# Mutating a nanobody against a cupredoxin family protein

The target is a cupredoxin family copper-binding protein from the Terrabacteria group.

Target sequence: MVLLAGCRAPAPTPTPQPSPTATLAPTPGPSPTAAPTSPPTPAPSAQQVSIEGFAFSPQTITVARGTTVVLTNKDAVPHTVTSDDSVFDSGSLAQGATYSYIFDQSGTFTYYCAFHPYMKGTVIVQ

Starting nanobody, numbered sequentially along the chain: QVQLVESGGGLVQAGGSLRLSCAASGSGIIILPMGWYRQAPGKQRELVAAIISSGRTYYADSVKGRFTISRDNAKNTVYLQMNSLKPGDTAVYYCNLEVLVNGRYGRYWGQGTQVTVSS

All structures and effects described here come from computational prediction rather than measurement, and real binding may differ.

## Design 1: E98Q

E98Q is predicted to impair binding severely. In the starting nanobody, E98 of CDR3 lies against the target's H116 and hydrogen-bonds to it. With glutamine there, no reliable binding mode emerges. The two side chains are nearly the same size, which suggests that the histidine needs a charged carboxylate as its partner.

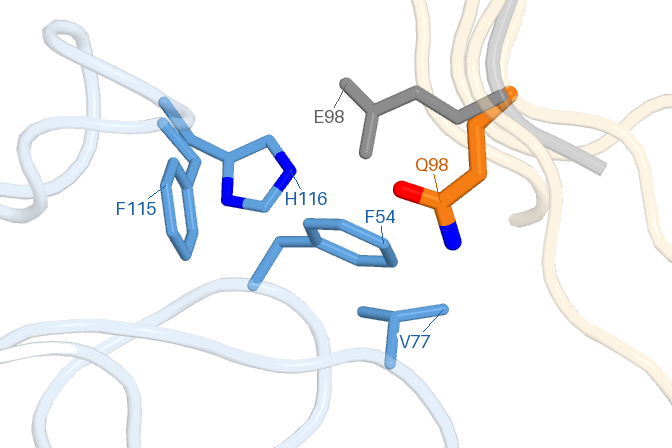
E98Q beside target residues F54, V77, F115 and H116, with the old side chain gray, the new one orange and the target's residues blue. Throughout, dashed lines are the polar contacts of just the one model drawn; the description keeps to bonds found in a majority of the models.

## Design 2: Y105L

With Y105L, the modelled complex seems more loosely bound than the starting design, which is still the current lead. Y105 in CDR3 rests on the target's V77 and P78, whereas the leucine variant cannot be placed with confidence. Leucine is hydrophobic too, so what it lacks may be the broad face of a ring.

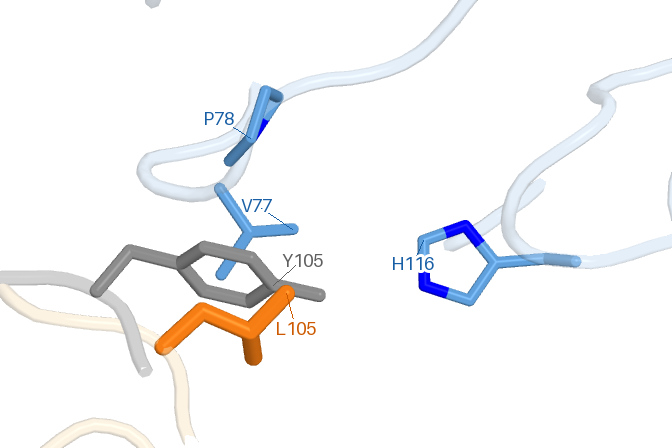
Y105L near target residues V77, P78 and H116.

## Design 3: L32Y/R56G/Y58L

The L32Y/R56G/Y58L variant may well bind far less tightly than the current lead, by prediction. L32 in CDR1 only grazes the target's F54 and V77. In CDR2, R56 hydrogen-bonds to the backbone of target G53, and Y58 leans on target Y118. The variant has no clear pose, and the added bulk, missing donor and lost ring could each contribute.

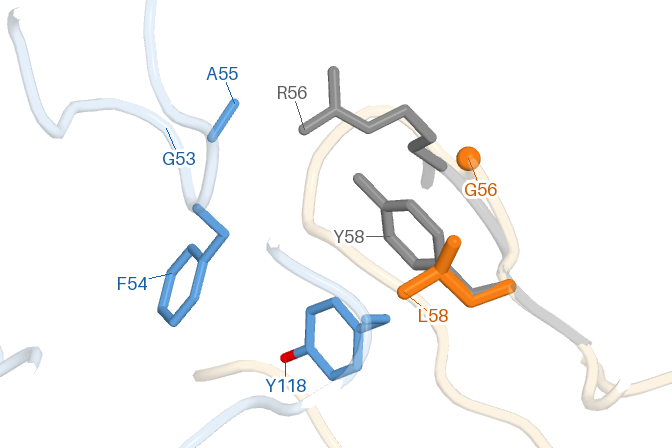
Y58L and R56G with target residues G53, F54, A55 and Y118.

## Design 4: A50S/Y105E

A50S/Y105E is expected to weaken binding greatly. A50 in CDR2 touches the target's Y118, and Y105 covers its V77 and P78. Both mutations bring polar groups to largely nonpolar surfaces, where shedding water is presumably costly, but the variant's placement is too uncertain to confirm this.

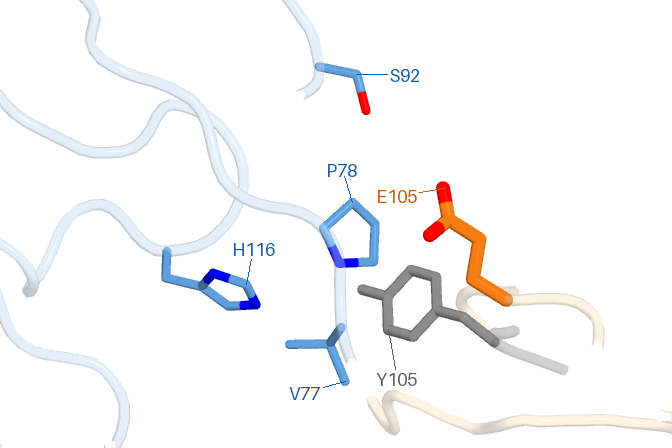
Y105E with target residues V77, P78, S92 and H116.

## Design 5: A50W/R56K/Y105R

With A50W/R56K/Y105R, the predicted complex seems much looser and has no well-defined arrangement. Tryptophan may not fit where alanine meets target Y118, lysine alters the donor to target G53, and arginine puts a charge over target V77 and P78. These effects cannot be separated here.

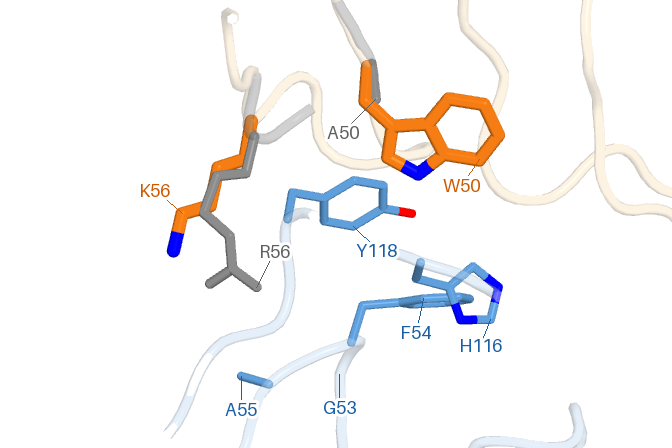
A50W and R56K with target residues G53, F54, A55, H116 and Y118.

## Design 6: Y105W

Taken alone, Y105W is predicted to make the nanobody bind more tightly than the current lead. The pose shifts, and tryptophan keeps the contacts with the target's V77 and P78 while also reaching its F115. The larger ring system probably covers more of this hydrophobic patch. This design becomes the current lead.

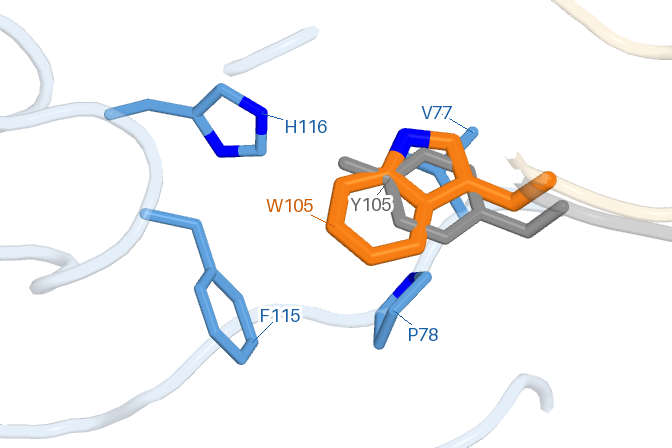
Y105W beside target residues V77, P78, F115 and H116.

## Design 7: I52T/G103D/W105Y

I52T/G103D/W105Y probably costs a great deal of predicted affinity, and no dependable pose remains. W105Y undoes the previous gain, while I52T puts a smaller, more polar residue where CDR2 meets the target's F54. G103 in CDR3 has no persistent contact to lose. Reduced hydrophobic packing at two sites is a plausible cause.

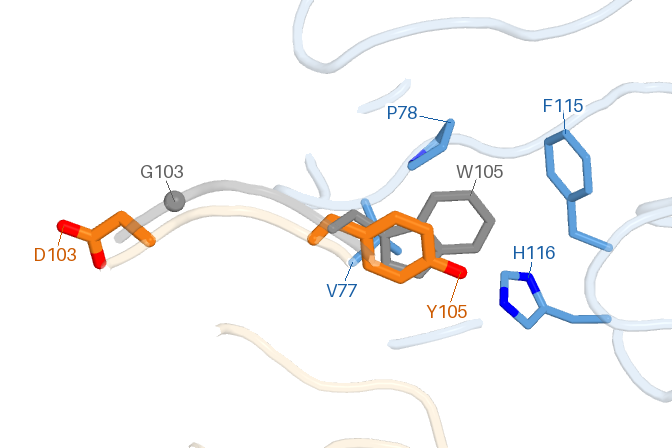
W105Y and G103D with target residues V77, P78, F115 and H116.

## Design 8: P33Y/E98Y

With P33Y/E98Y, the computed complex seems far more loosely bound. P33 in CDR1 sits against the target's F54, and E98 supplies the hydrogen bond to its H116. The variant's position is unresolved, but two tyrosines may crowd this region, and the carboxylate is gone again.

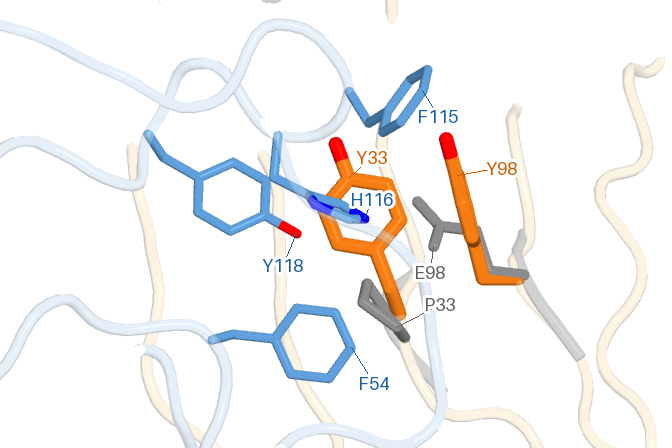
E98Y and P33Y with target residues F54, F115, H116 and Y118.

## Design 9: R56K

Taken alone, the R56K variant is expected to bind about as tightly as the current lead. In the pose adopted since Y105W, R56 only brushes the target's G53, F54 and A55, and lysine makes no lasting contact. Little seems to depend on this side chain, which hints that the other two mutations drive the loss in design 5. Arginine stays.

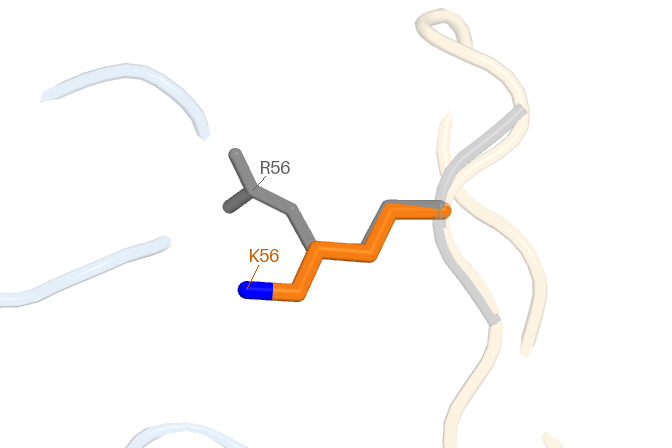
R56K, with no target residue near enough to be drawn.

## Design 10: P33Q/E98D

P33Q/E98D probably improves binding, as modelled. Q33 retains proline's contact with the target's F54 and extends to its H116 and Y118. D98 still lies against target H116 and hydrogen-bonds to it. Elsewhere, L32 settles onto target F54, L100 meets target A76 and R107 gains a hydrogen bond to target H116, although W105 leaves target F115.

A longer residue at 33 and a shorter acid at 98 may fit around the histidine better, but neither is tested alone. Both join W105 in the current lead.

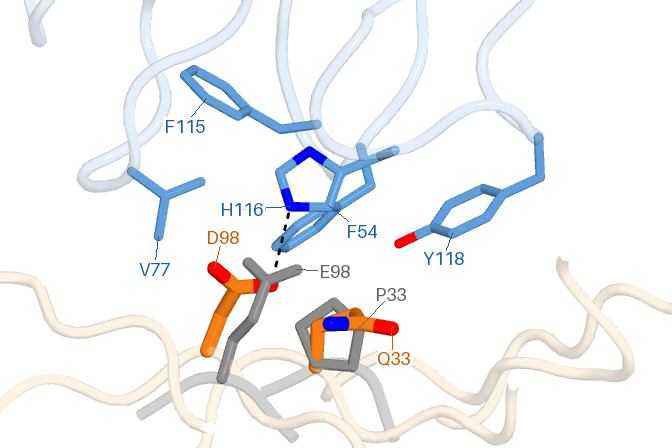
E98D and P33Q among target residues F54, V77, F115, H116 and Y118.

## Design 11: A50L/Y58L/L100I

With A50L/Y58L/L100I, the modelled complex seems much more weakly held. Both new leucines still touch the target's Y118, but Y58's hydrogen bond to the backbone of target F54 disappears, and I100 in CDR3 merely skims target A76 and V77. The nanobody moves, losing Q33's packing against target Y118 and R107's bond to target H116.

New contacts from I52 and R56 around target G53 and F54 apparently do not compensate. Extra bulk at 50 may be displacing the nanobody, though the other mutations could matter as much.

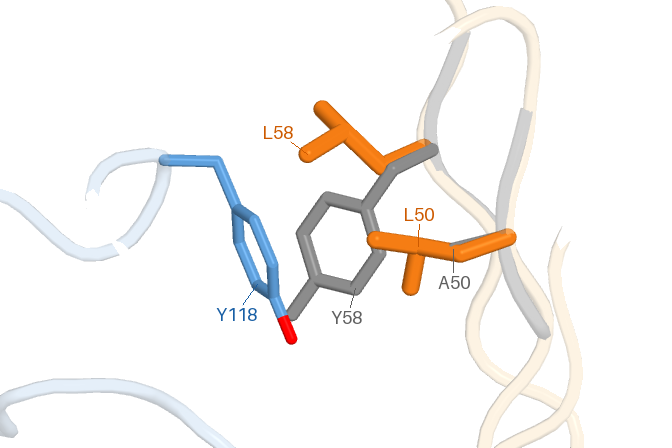
Y58L and A50L beside target residue Y118.

## Design 12: G103D/W105T/R107Y

The G103D/W105T/R107Y variant may well bind more tightly than the current lead, according to the prediction. In CDR3, Y107 keeps arginine's packing against the target's F115 but gives up the hydrogen bonds to that residue's backbone and to target H116. T105 touches target A76 and V77, where tryptophan covered V77 and P78. D103, like the glycine, has no stable partner.

The pose shifts, bringing framework Y37 onto target P117 and D98 onto target V77. Packing is lost between Q33 and target Y118, L100 and target A76, and D98 and target H116, although that last pair keeps its hydrogen bond. Perhaps a ring at 107 makes a large one at 105 unnecessary. All three mutations are carried forward, with no way to apportion credit.

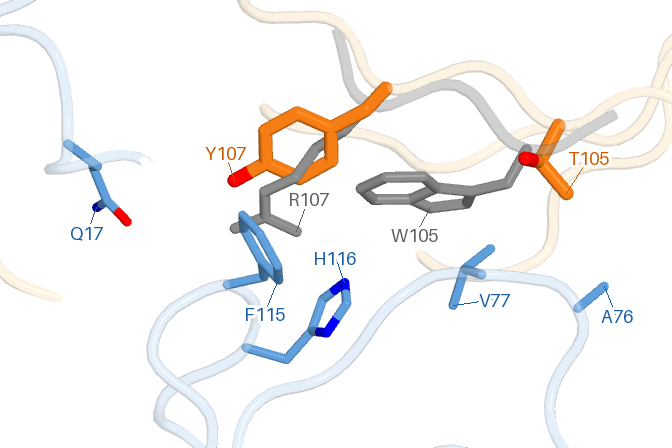
W105T and R107Y with target residues Q17, A76, V77, F115 and H116.

## Design 13: R56K/N102D/Y107I

R56K/N102D/Y107I is predicted to impair binding sharply. Positions 56 and 102 make no consistent contact before or after, whereas I107 loses tyrosine's hold on the target's F115. The pose shifts, and Q33 and D98 regain packing against target Y118 and H116, respectively. Since R56K made little difference earlier, the missing ring is the likeliest cause, though N102D in CDR3 cannot be excluded.

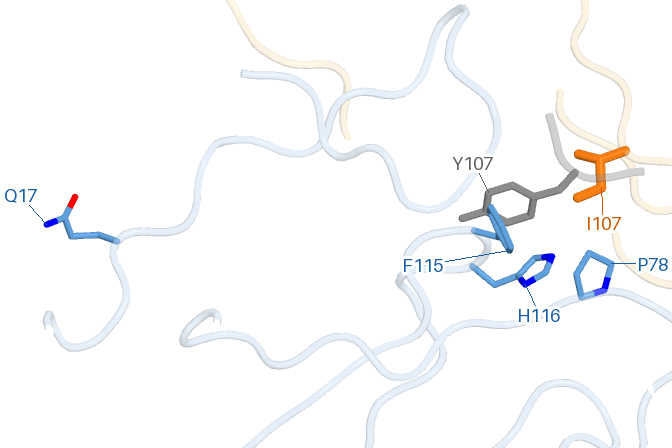
Y107I with target residues Q17, P78, F115 and H116.

## Design 14: L32I/I52M

With L32I/I52M, the computed complex seems far less tightly bound. Yet I32 still touches the target's F54, and M52 meets its F54 and Y118 just as isoleucine does. Q33 even gains packing against target Y118, and R56 hydrogen-bonds to the backbone of target G53 and F54. The contacts do not explain this loss.

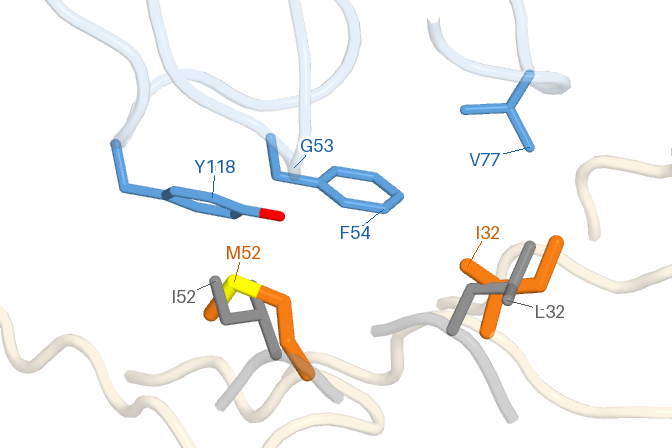
I52M and L32I with target residues G53, F54, V77 and Y118.

## Design 15: L32I

Taken alone, the L32I variant is expected to bind less tightly than the current lead. The contact with target F54 survives as the pose shifts, while Q33 gains packing against target Y118 and Y107 a hydrogen bond to the backbone of target F115. Again the contacts offer no explanation, though branching nearer the backbone may suit CDR1 poorly. The loss is smaller than in design 14, suggesting that I52M adds a penalty there.

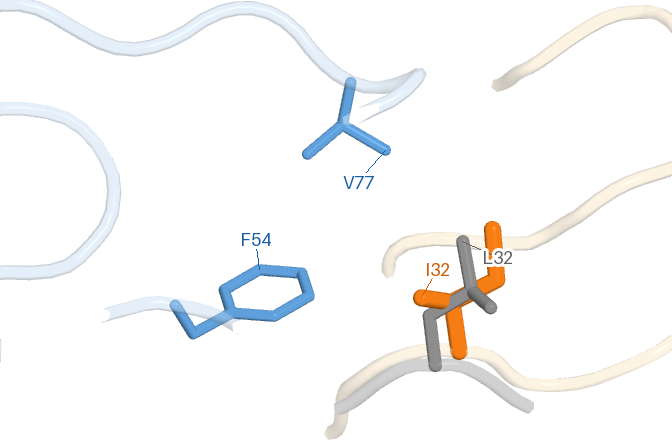
L32I beside target residues F54 and V77.

## Design 16: I52L/Y107H

I52L/Y107H probably lowers the predicted affinity a great deal. In a shifted pose, L52 retains the contacts with the target's F54 and Y118, but H107 hardly reaches its F115 and H116. The smaller, more polar ring may be a poor substitute for tyrosine against phenylalanine, and the altered shape at 52 could also contribute.

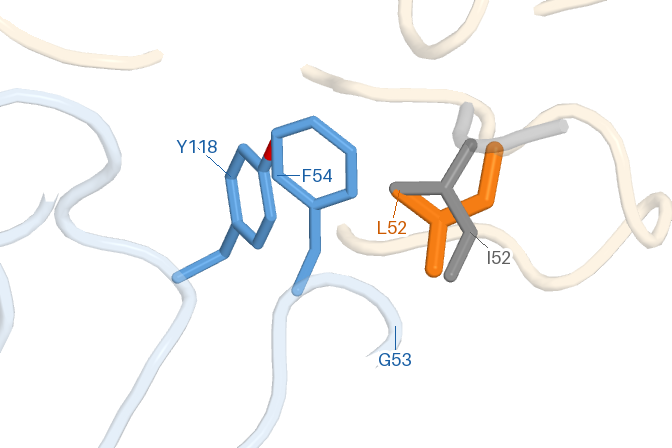
I52L beside target residues G53, F54 and Y118.

## Design 17: I52W/Y107W

With I52W/Y107W, the modelled complex seems far looser and has no trustworthy geometry. In the current lead, I52 fits against the target's F54 and Y118, and Y107 against its F115. Tryptophan may be too large at one or both sites, even with aromatic partners available.

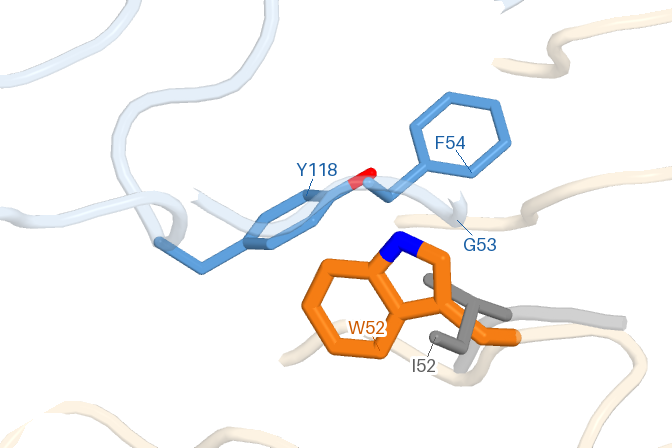
I52W with target residues G53, F54 and Y118.

## Design 18: A50F/D98I/T105S

The A50F/D98I/T105S variant is predicted to bind far less tightly than the current lead, and its placement is uncertain. Isoleucine cannot make D98's hydrogen bond to target H116, phenylalanine may crowd target Y118, and serine removes a methyl group from the residue facing target A76 and V77. Any of these could contribute, and the first two echo earlier losses.

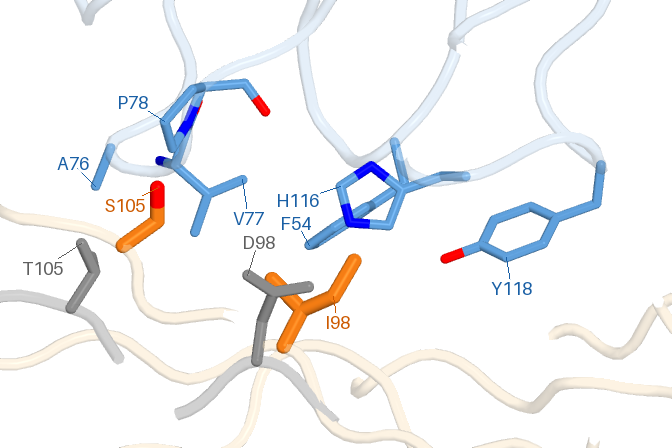
D98I and T105S with target residues F54, A76, V77, P78, H116 and Y118.

## The final design and what the target wants

Design 12 is the best overall and is predicted to bind far better than the starting nanobody. It carries P33Q/E98D/G103D/Y105T/R107Y.

Final sequence: QVQLVESGGGLVQAGGSLRLSCAASGSGIIILQMGWYRQAPGKQRELVAAIISSGRTYYADSVKGRFTISRDNAKNTVYLQMNSLKPGDTAVYYCNLDVLVNDRTGYYWGQGTQVTVSS

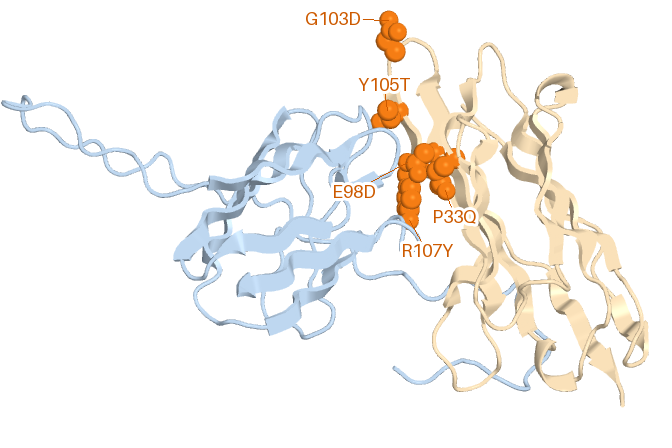
The whole final complex, with the target pale blue, the nanobody pale orange and the side chains that differ from the start as orange spheres.

The final interface is confidently modelled and lies on target loops rich in aromatic and small hydrophobic residues. The predictions favor an acid at nanobody position 98 to hydrogen-bond with target H116. The best version is aspartate paired with Q33, which touches target F54 and H116 and hydrogen-bonds to target Y118.

Around this polar contact they favor closely fitted packing: L32 and I52 on target F54, and framework L47 with A50, I52 and Y58 on target Y118. Y37 meets target P117. CDR3 does best with an aromatic ring toward the target's V77 and F115 patch, first W105 and finally Y107 on F115, with the small T105 against target A76 and V77. Positions 56, 102 and 103 make no lasting contact in the final pose.

The predictions argue against removing the charge at 98, or even exchanging leucine for isoleucine at 32. Designs that enlarge A50 or replace I52, Y58 or Y107 also fare poorly, though those mutations are only seen in combination. Side-chain shape appears to matter throughout, and extra hydrogen bonds to the target's backbone do not by themselves bring tighter predicted binding.